An arginine sits on a helix of the target, a HIT family protein from Alphaproteobacteria, putting a positive charge among nonpolar valine and leucine side chains. That helix and the loops nearby form the site for a 79-residue minibinder.

Target sequence: MARPLVSPVFKLHPDLARDGIPIGDFPLSRLLMINDAAYPWFVLVPRVPDIKDAYQLEPEQHQHLTEESRALCNALMSAFNGEKMNVAALGNMTPQLHVHHIVRFKNDPAWPGPIWGVQPMTPMTEVQIAVRRGLLKPYLPDLSP

Starting binder: MERVTWVIIRRGDRYQLFDEDDDGELSPVALPQPNREMEARAIVNRARRSPDGKRIELDGYVAELEWDGDDLRLDIRPA

Structure prediction before any mutation:
């Protein structure tokens, strides 16, 4: 039997709930902003239980993830005008499938390397969060709350 | 809910982003330098597109704008 697009029993992994600020839901994925001042850093989390890696998604789900990632990248680059998007799924420590989308700059703390292993996360203030997400919002499609 | 004043100062083709305290003293916003410049630029671009030039809406917050030449002062408060 084909899986439904999303599951009503989907639960966000505790690590992602701790580190991420909810922005809204695409048709498949929950969008979180990672609470790190150093990078405009977002993750898509497909709302599908028991999925660790994207290859495990049904073909229709995988298509939605790809479309949502494309829409997110367009929004991020429109809002923040970075040098390059970094898009990656890792997950050795937090196995629930989540796809990182990071706007990179030539003078960011990790350039030209990946952002992992360079410095600890630097939490943002409430106003800093509001500004960053508010700068992004006009470029996003309408997301579910 | 936090309310703050930010000041953006244009220096040539670059932007500096400051927090203004109650005494009017400026200090860099507590973001890494690349993010201060990136967000200052994004804010200025957004402010220039504002229909009345006096405010921008930021998901649950509003920034009231005051221009002084190329410099921009923002009073950021919950909407």
């Amino acid at each position: 039997m084909a899986r439904p697009l999303v599951s009503p029993v989907f639960k966000l992994h505790p690590d992602l709930a701790r580190d991420g600020i909810p922005i809204g839901d695409f048709p498949l994925s929950r969008l979180l902003m990672i609470n790190d001042a150093a990078y405009p850093w977002f993750v898509l989390v497909p709302r599908v239980p028991d999925i660790k890696d994207a290859y495990q998604l049904e073909p229709e789900q995988h298509q939605h993830l790809t479309e949502e990632s494309r829409a997110l990248c367009n929004a991020l680059m429109s809002a923040f005008n970075g040098e390059k998007m970094n898009v990656a799924a890792l997950g050795n420590m937090t196995p629930q499938l989540h796809v990182h989308h990071i706007v990179r700059f030539k003078n960011d703390p990790a350039w030209p390397g990946p952002i992992w292993g360079v410095q600890p996360m630097t939490p943002m203030t409430e106003v800093q969060i509001a500004v960053r997400r508010g700068l992004l919002k006009p470029y996003l499609p309408d997301l579910s709350p | 809910m936090e309310r703050v004043t930010w000041v953006i100062i244009r220096r040539g083709d670059r932007y500096q982003l400051f927090d203004e305290d109650d005494d009017g003293e400026l200090s860099p916003v507590a973001l890494p330098q690349p993010n201060r410049e990136m967000e200052a630029r994004a804010i200025v671009n957004r402010a220039r597109r504002s229909p009345d030039g006096k405010r921008i809406e930021l998901d649950g917050y509003v920034a009231e704008l005051e221009w002084d030449g190329d410099d921009l002062r923002l009073d950021i408060r919950p909407a």

The arginine is Arg132, and it forms a salt bridge with Glu39 on the binder's helix. The same binder helix meets the target's loops, while the binder's strands lie against target Val127 and its neighbours. Each mutant is compared with the parent sequence, meaning the best design up to that point. Every structure here, and every gain, loss or neutral result, is computed rather than measured.

## Pro34 to serine

With P34S, the modelled interface improves. Pro34, in the binder's helix, rests against target Asn107 and Asp108, and serine keeps the same partners, so the contacts do not explain the gain. Removing proline's ring may let the backbone settle more comfortably. The substitution is carried forward.

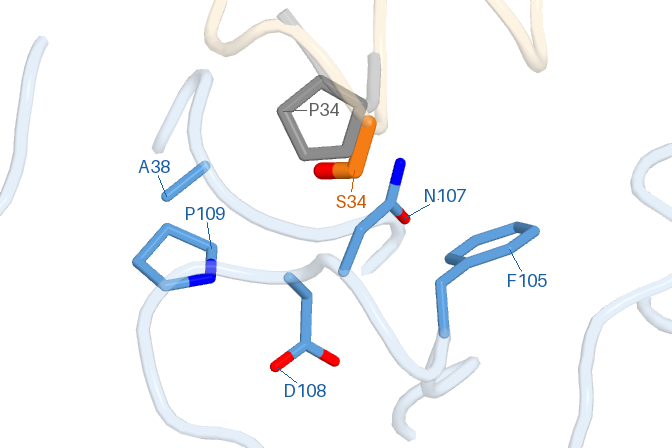
P34S beside target Asn107 and Asp108, with the old side chain in gray, the new one in orange and target residues in blue. In every panel, a dashed line is a polar contact in that particular model; the text follows the consensus of the predictions, so the two can differ.

## Met38 to arginine

The modelled interface deteriorates sharply with M38R. From the binder's helix, methionine reaches a nonpolar patch formed by target Pro40, Phe80 and Phe105. Arginine keeps only Phe105 and adds a hydrogen bond to the backbone of target Asn81, probably poor compensation for losing hydrophobic packing and bringing a charge into the patch.

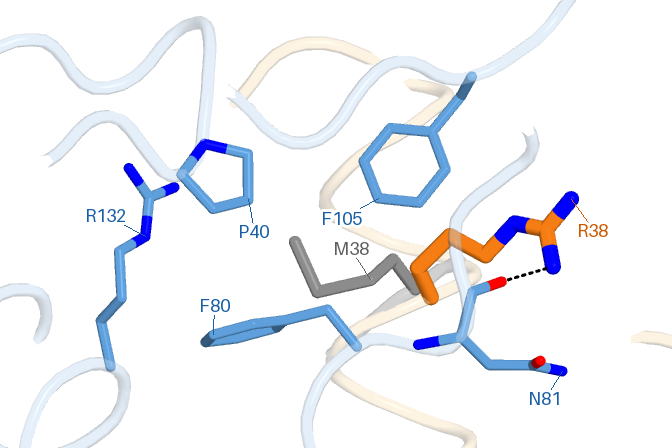
M38R among target Pro40, Phe80, Asn81 and Phe105.

## Ile43 to methionine

I43M leaves the modelled interface essentially unchanged. This helix position still touches target Leu135 and now reaches Val131, as does binder Leu58. A flexible nonpolar chain seems to fit, but the extra contacts bring no clear benefit, and Ile43 stays.

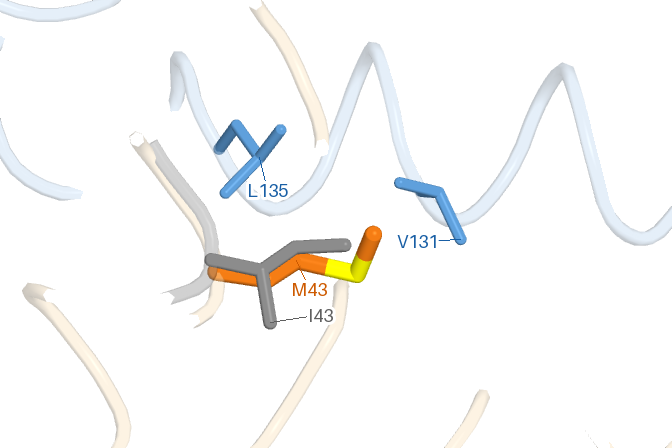
I43M next to target Val131 and Leu135.

## Ser34 to alanine

The modelled interface holds steady with S34A. Alanine lies against target Asn107 and Asp108 just as serine does, and binder Asn35 picks up contact with target Ala38. The hydroxyl appears dispensable, suggesting that the earlier gain comes from replacing proline with a small residue. The parent sequence keeps serine.

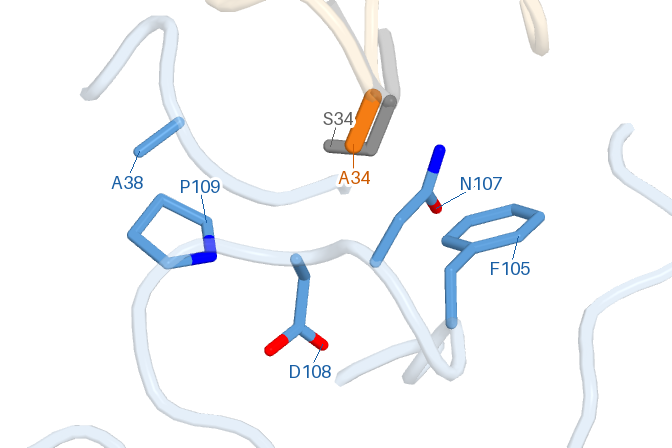
S34A near target Ala38, Asn107 and Asp108.

## Glu39 to aspartate

E39D makes the modelled interface deteriorate. Aspartate preserves the salt bridge to target Arg132 but loses glutamate's contact with Leu135. Elsewhere, binder Ser34 loses target Asp108, while binder Asn35 gains target Ala38. Charge alone seems insufficient: glutamate's extra methylene may let it pair with the arginine and lean on the leucine at once.

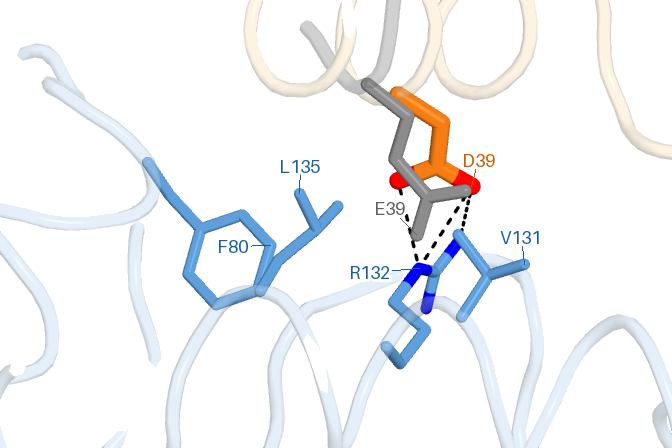
E39D with target Arg132 and Leu135.

## Met1 to isoleucine

M1I has no appreciable effect on the modelled interface. In this loop at the binder's N-terminus, neither side chain makes lasting contact with the target, so Met1 remains.

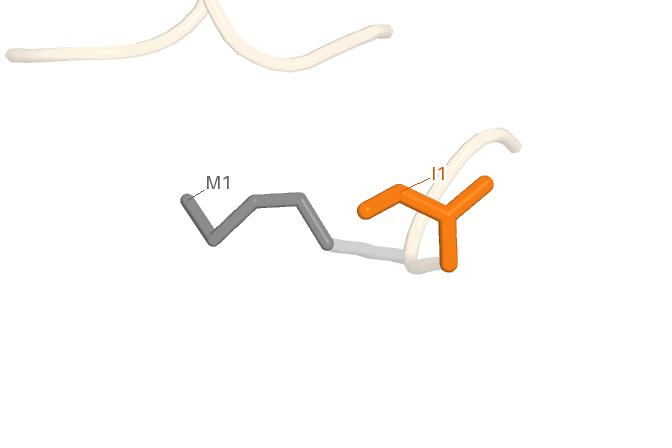
M1I, with the old binder laid onto the new pose and no target residue close enough to draw.

## Leu58 to phenylalanine

In the L58F mutant, the modelled interface is about as good as before. Leucine, in a binder loop, touches target Gly134, and the larger ring extends to Val131 and Leu135 as well. Binder Tyr61 gains target Val127, while binder Asp59 stops packing against target Lys137. There seems to be room for an aromatic group but little reward, and leucine is retained.

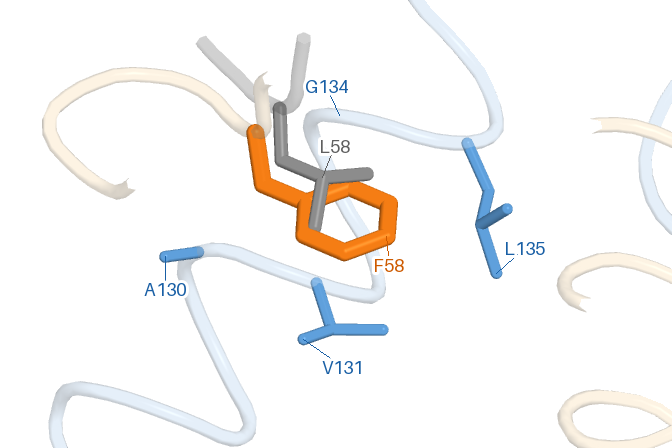
L58F against target Val131, Gly134 and Leu135.

## Ile43 to tyrosine

I43Y causes the modelled interface to deteriorate severely. Isoleucine sits against target Leu135, but the mutant cannot be placed reliably, so its contacts are unknown. Since methionine is tolerated here, tyrosine's rigid ring and polar hydroxyl may be too much for the space between the binder and target helices.

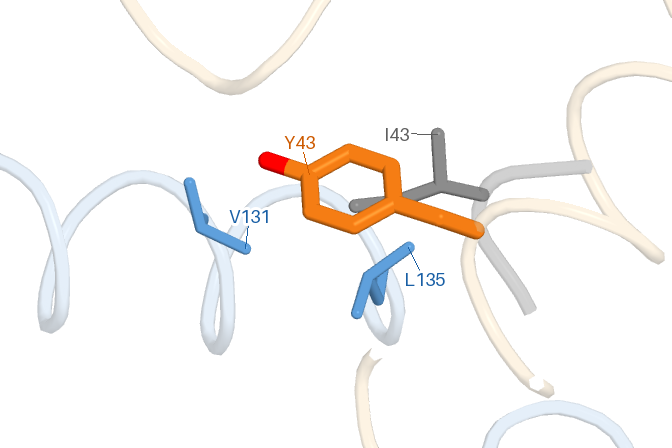
I43Y with target Val131 and Leu135.

## Asn35 to glutamine

The modelled interface improves with N35Q. Asparagine, in the binder's helix, hydrogen-bonds to the backbone of target Ala37 and Ala38. Glutamine keeps only the bond to Ala38 but also packs against that residue, while binder Met38 loses touch with target Pro40. The longer side chain may fit this target loop more snugly. Gln35 joins Ser34 in the parent sequence.

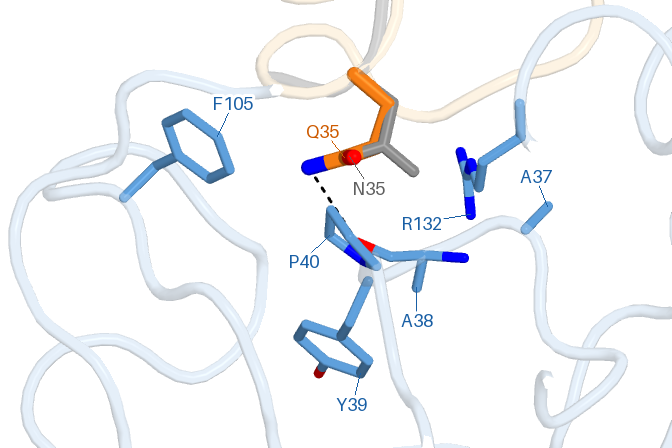
N35Q beside target Ala37, Ala38, Tyr39 and Pro40.

## Met1 to arginine

M1R is neutral for the modelled interface. Arginine, like methionine and isoleucine before it, finds no stable partner on the target from the binder's terminus. The substitution is not kept.

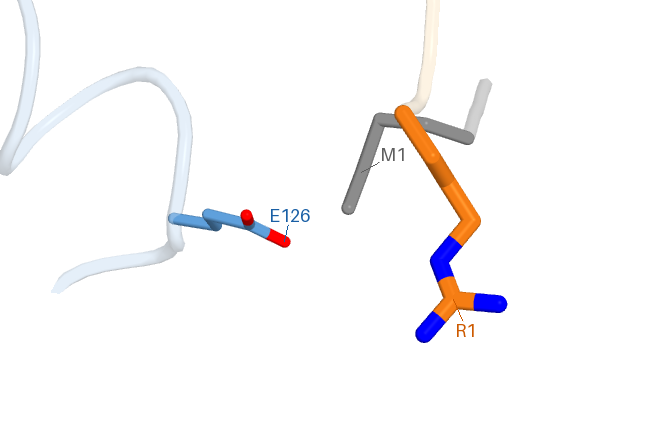
M1R with target Glu126.

## Arg11 to glutamate

Reversing a charge with R11E leaves the modelled interface much as it was. Neither residue engages the target consistently from this spot on the binder's first strand, which probably explains the indifference. Arg11 stays.

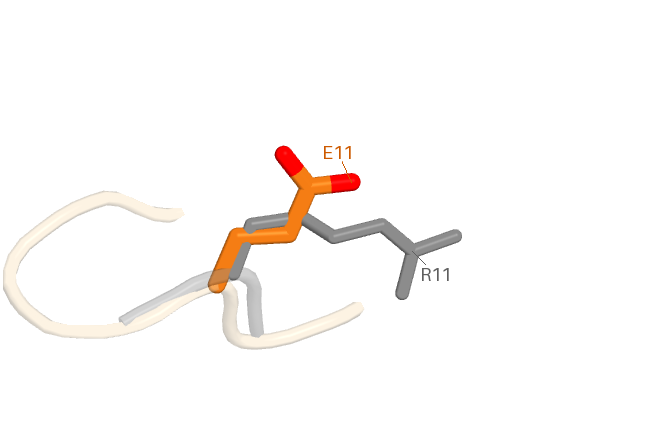
R11E, with no target residue near enough to show.

## Gln35 to methionine

With Q35M, the modelled interface stays level. Methionine gives up the hydrogen bond to the backbone of target Ala38 and spreads across Ala38, Tyr39, Pro40 and Phe105. Broader packing apparently makes up for the polar bond, so reach may be what both residues offer over asparagine. The parent sequence keeps glutamine.

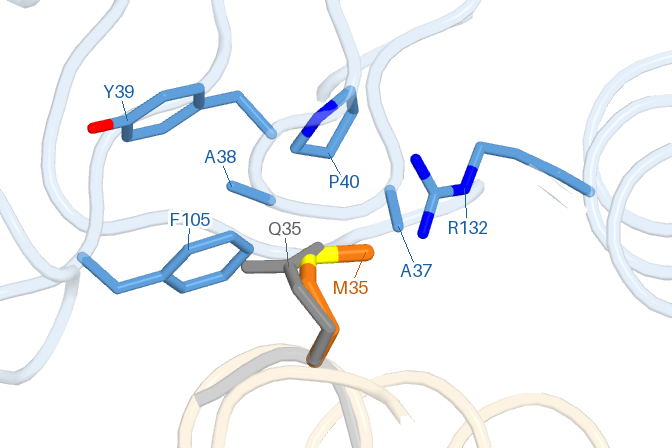
Q35M among target Ala38, Tyr39, Pro40 and Phe105.

## Asn45 to aspartate

N45D makes little difference to the modelled interface. Although it lies on the binder helix that meets the target, this position has no persistent contact as either an amide or an acid. Asn45 is retained.

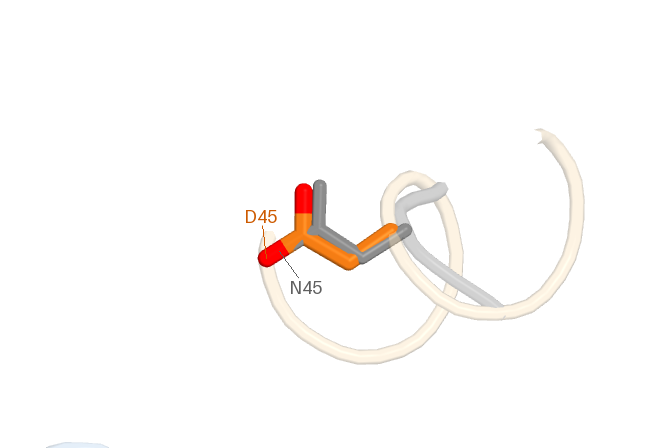
N45D, with no target residue within drawing range.

## Glu39 to tryptophan

The modelled interface deteriorates in the E39W mutant. Tryptophan lies against target Gln128, Val131 and Arg132, but both the salt bridge and the Leu135 contact disappear. Among other shifts, binder Gln35 gains a hydrogen bond to Arg132, evidently without making up the loss. Together with E39D, this suggests that the position needs glutamate's combination of charge and length.

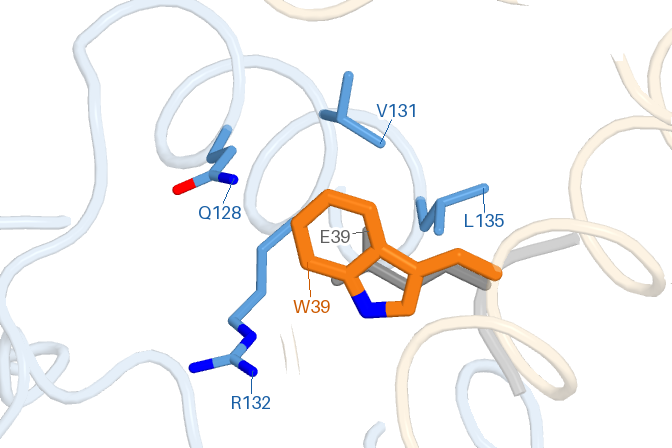
E39W beside target Gln128, Val131, Arg132 and Leu135.

## Asp59 to tyrosine

D59Y produces no clear change in the modelled interface. Aspartate, in a binder loop, forms salt bridges with target Arg133 and Lys137. Tyrosine merely rests against Arg133, and binder Tyr61 gains target Val127. These bridges seem replaceable, perhaps because water competes for the charges. Asp59 stays in the parent sequence.

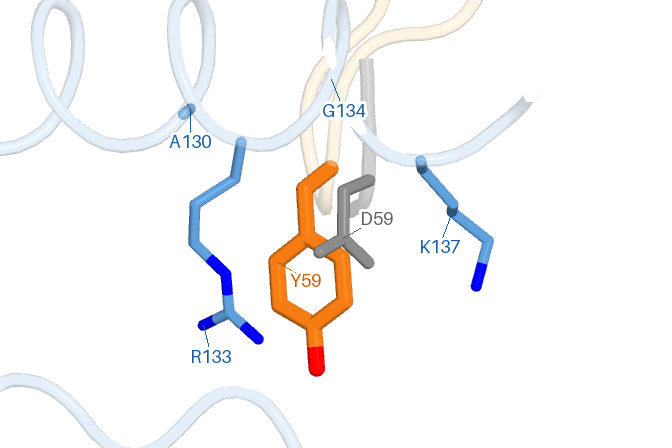
D59Y near target Arg133 and Lys137.

## Pro32 to lysine

With P32K, the modelled interface deteriorates greatly. Proline, in the loop leading into the binder's helix, nestles against target Ala37, Ala38 and Pro109. Lysine loses Ala37, and binder Glu39 loses target Leu135. Proline may both fit this nonpolar surface and hold the loop in a shape that positions the helix, which a flexible, charged chain would do poorly.

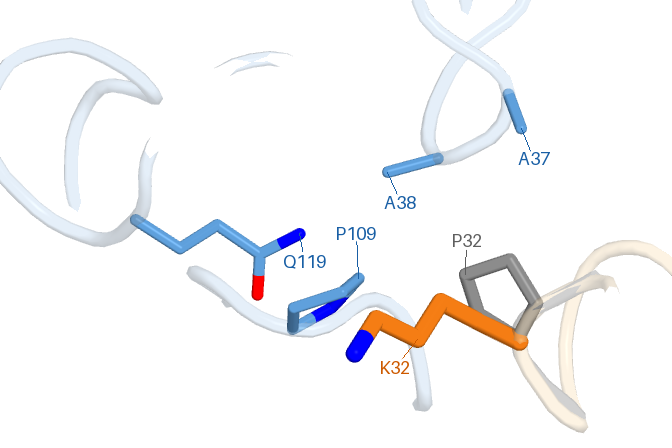
P32K with target Ala37, Ala38 and Pro109.

## What the target wants

The best design overall is P34S+N35Q. Its modelled interface improves greatly on that of the starting binder and is predicted with confidence.

Final binder: MERVTWVIIRRGDRYQLFDEDDDGELSPVALPQSQREMEARAIVNRARRSPDGKRIELDGYVAELEWDGDDLRLDIRPA

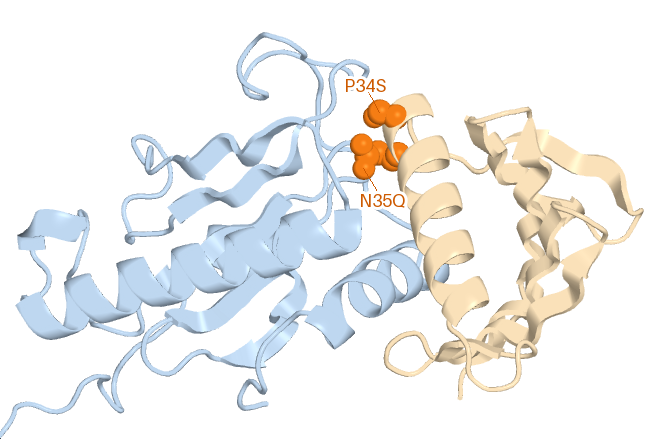
The final complex, with the target in pale blue, the binder in pale orange and the P34S+N35Q side chains as orange spheres.

Along the target's helix, the predictions favor glutamate at binder position 39, reaching both Arg132 and Leu135, and a nonpolar chain such as isoleucine or methionine at 43. Binder Val4, Trp6 and Ile76 also cover target Val127, though no mutant tests their importance.

Against the target's loops, they favor proline at binder position 32, a small serine or alanine at 34, a longer glutamine or methionine at 35, and methionine at 38 to meet target Phe80 and Phe105. Extra bulk at binder positions 58 and 59 brings no predicted benefit, nor do the substitutions tried away from the interface.

The choices to avoid in the binder, on these predictions, are proline at 34, the shorter asparagine at 35, aspartate or tryptophan at 39 and, above all, lysine at 32, arginine at 38 and tyrosine at 43.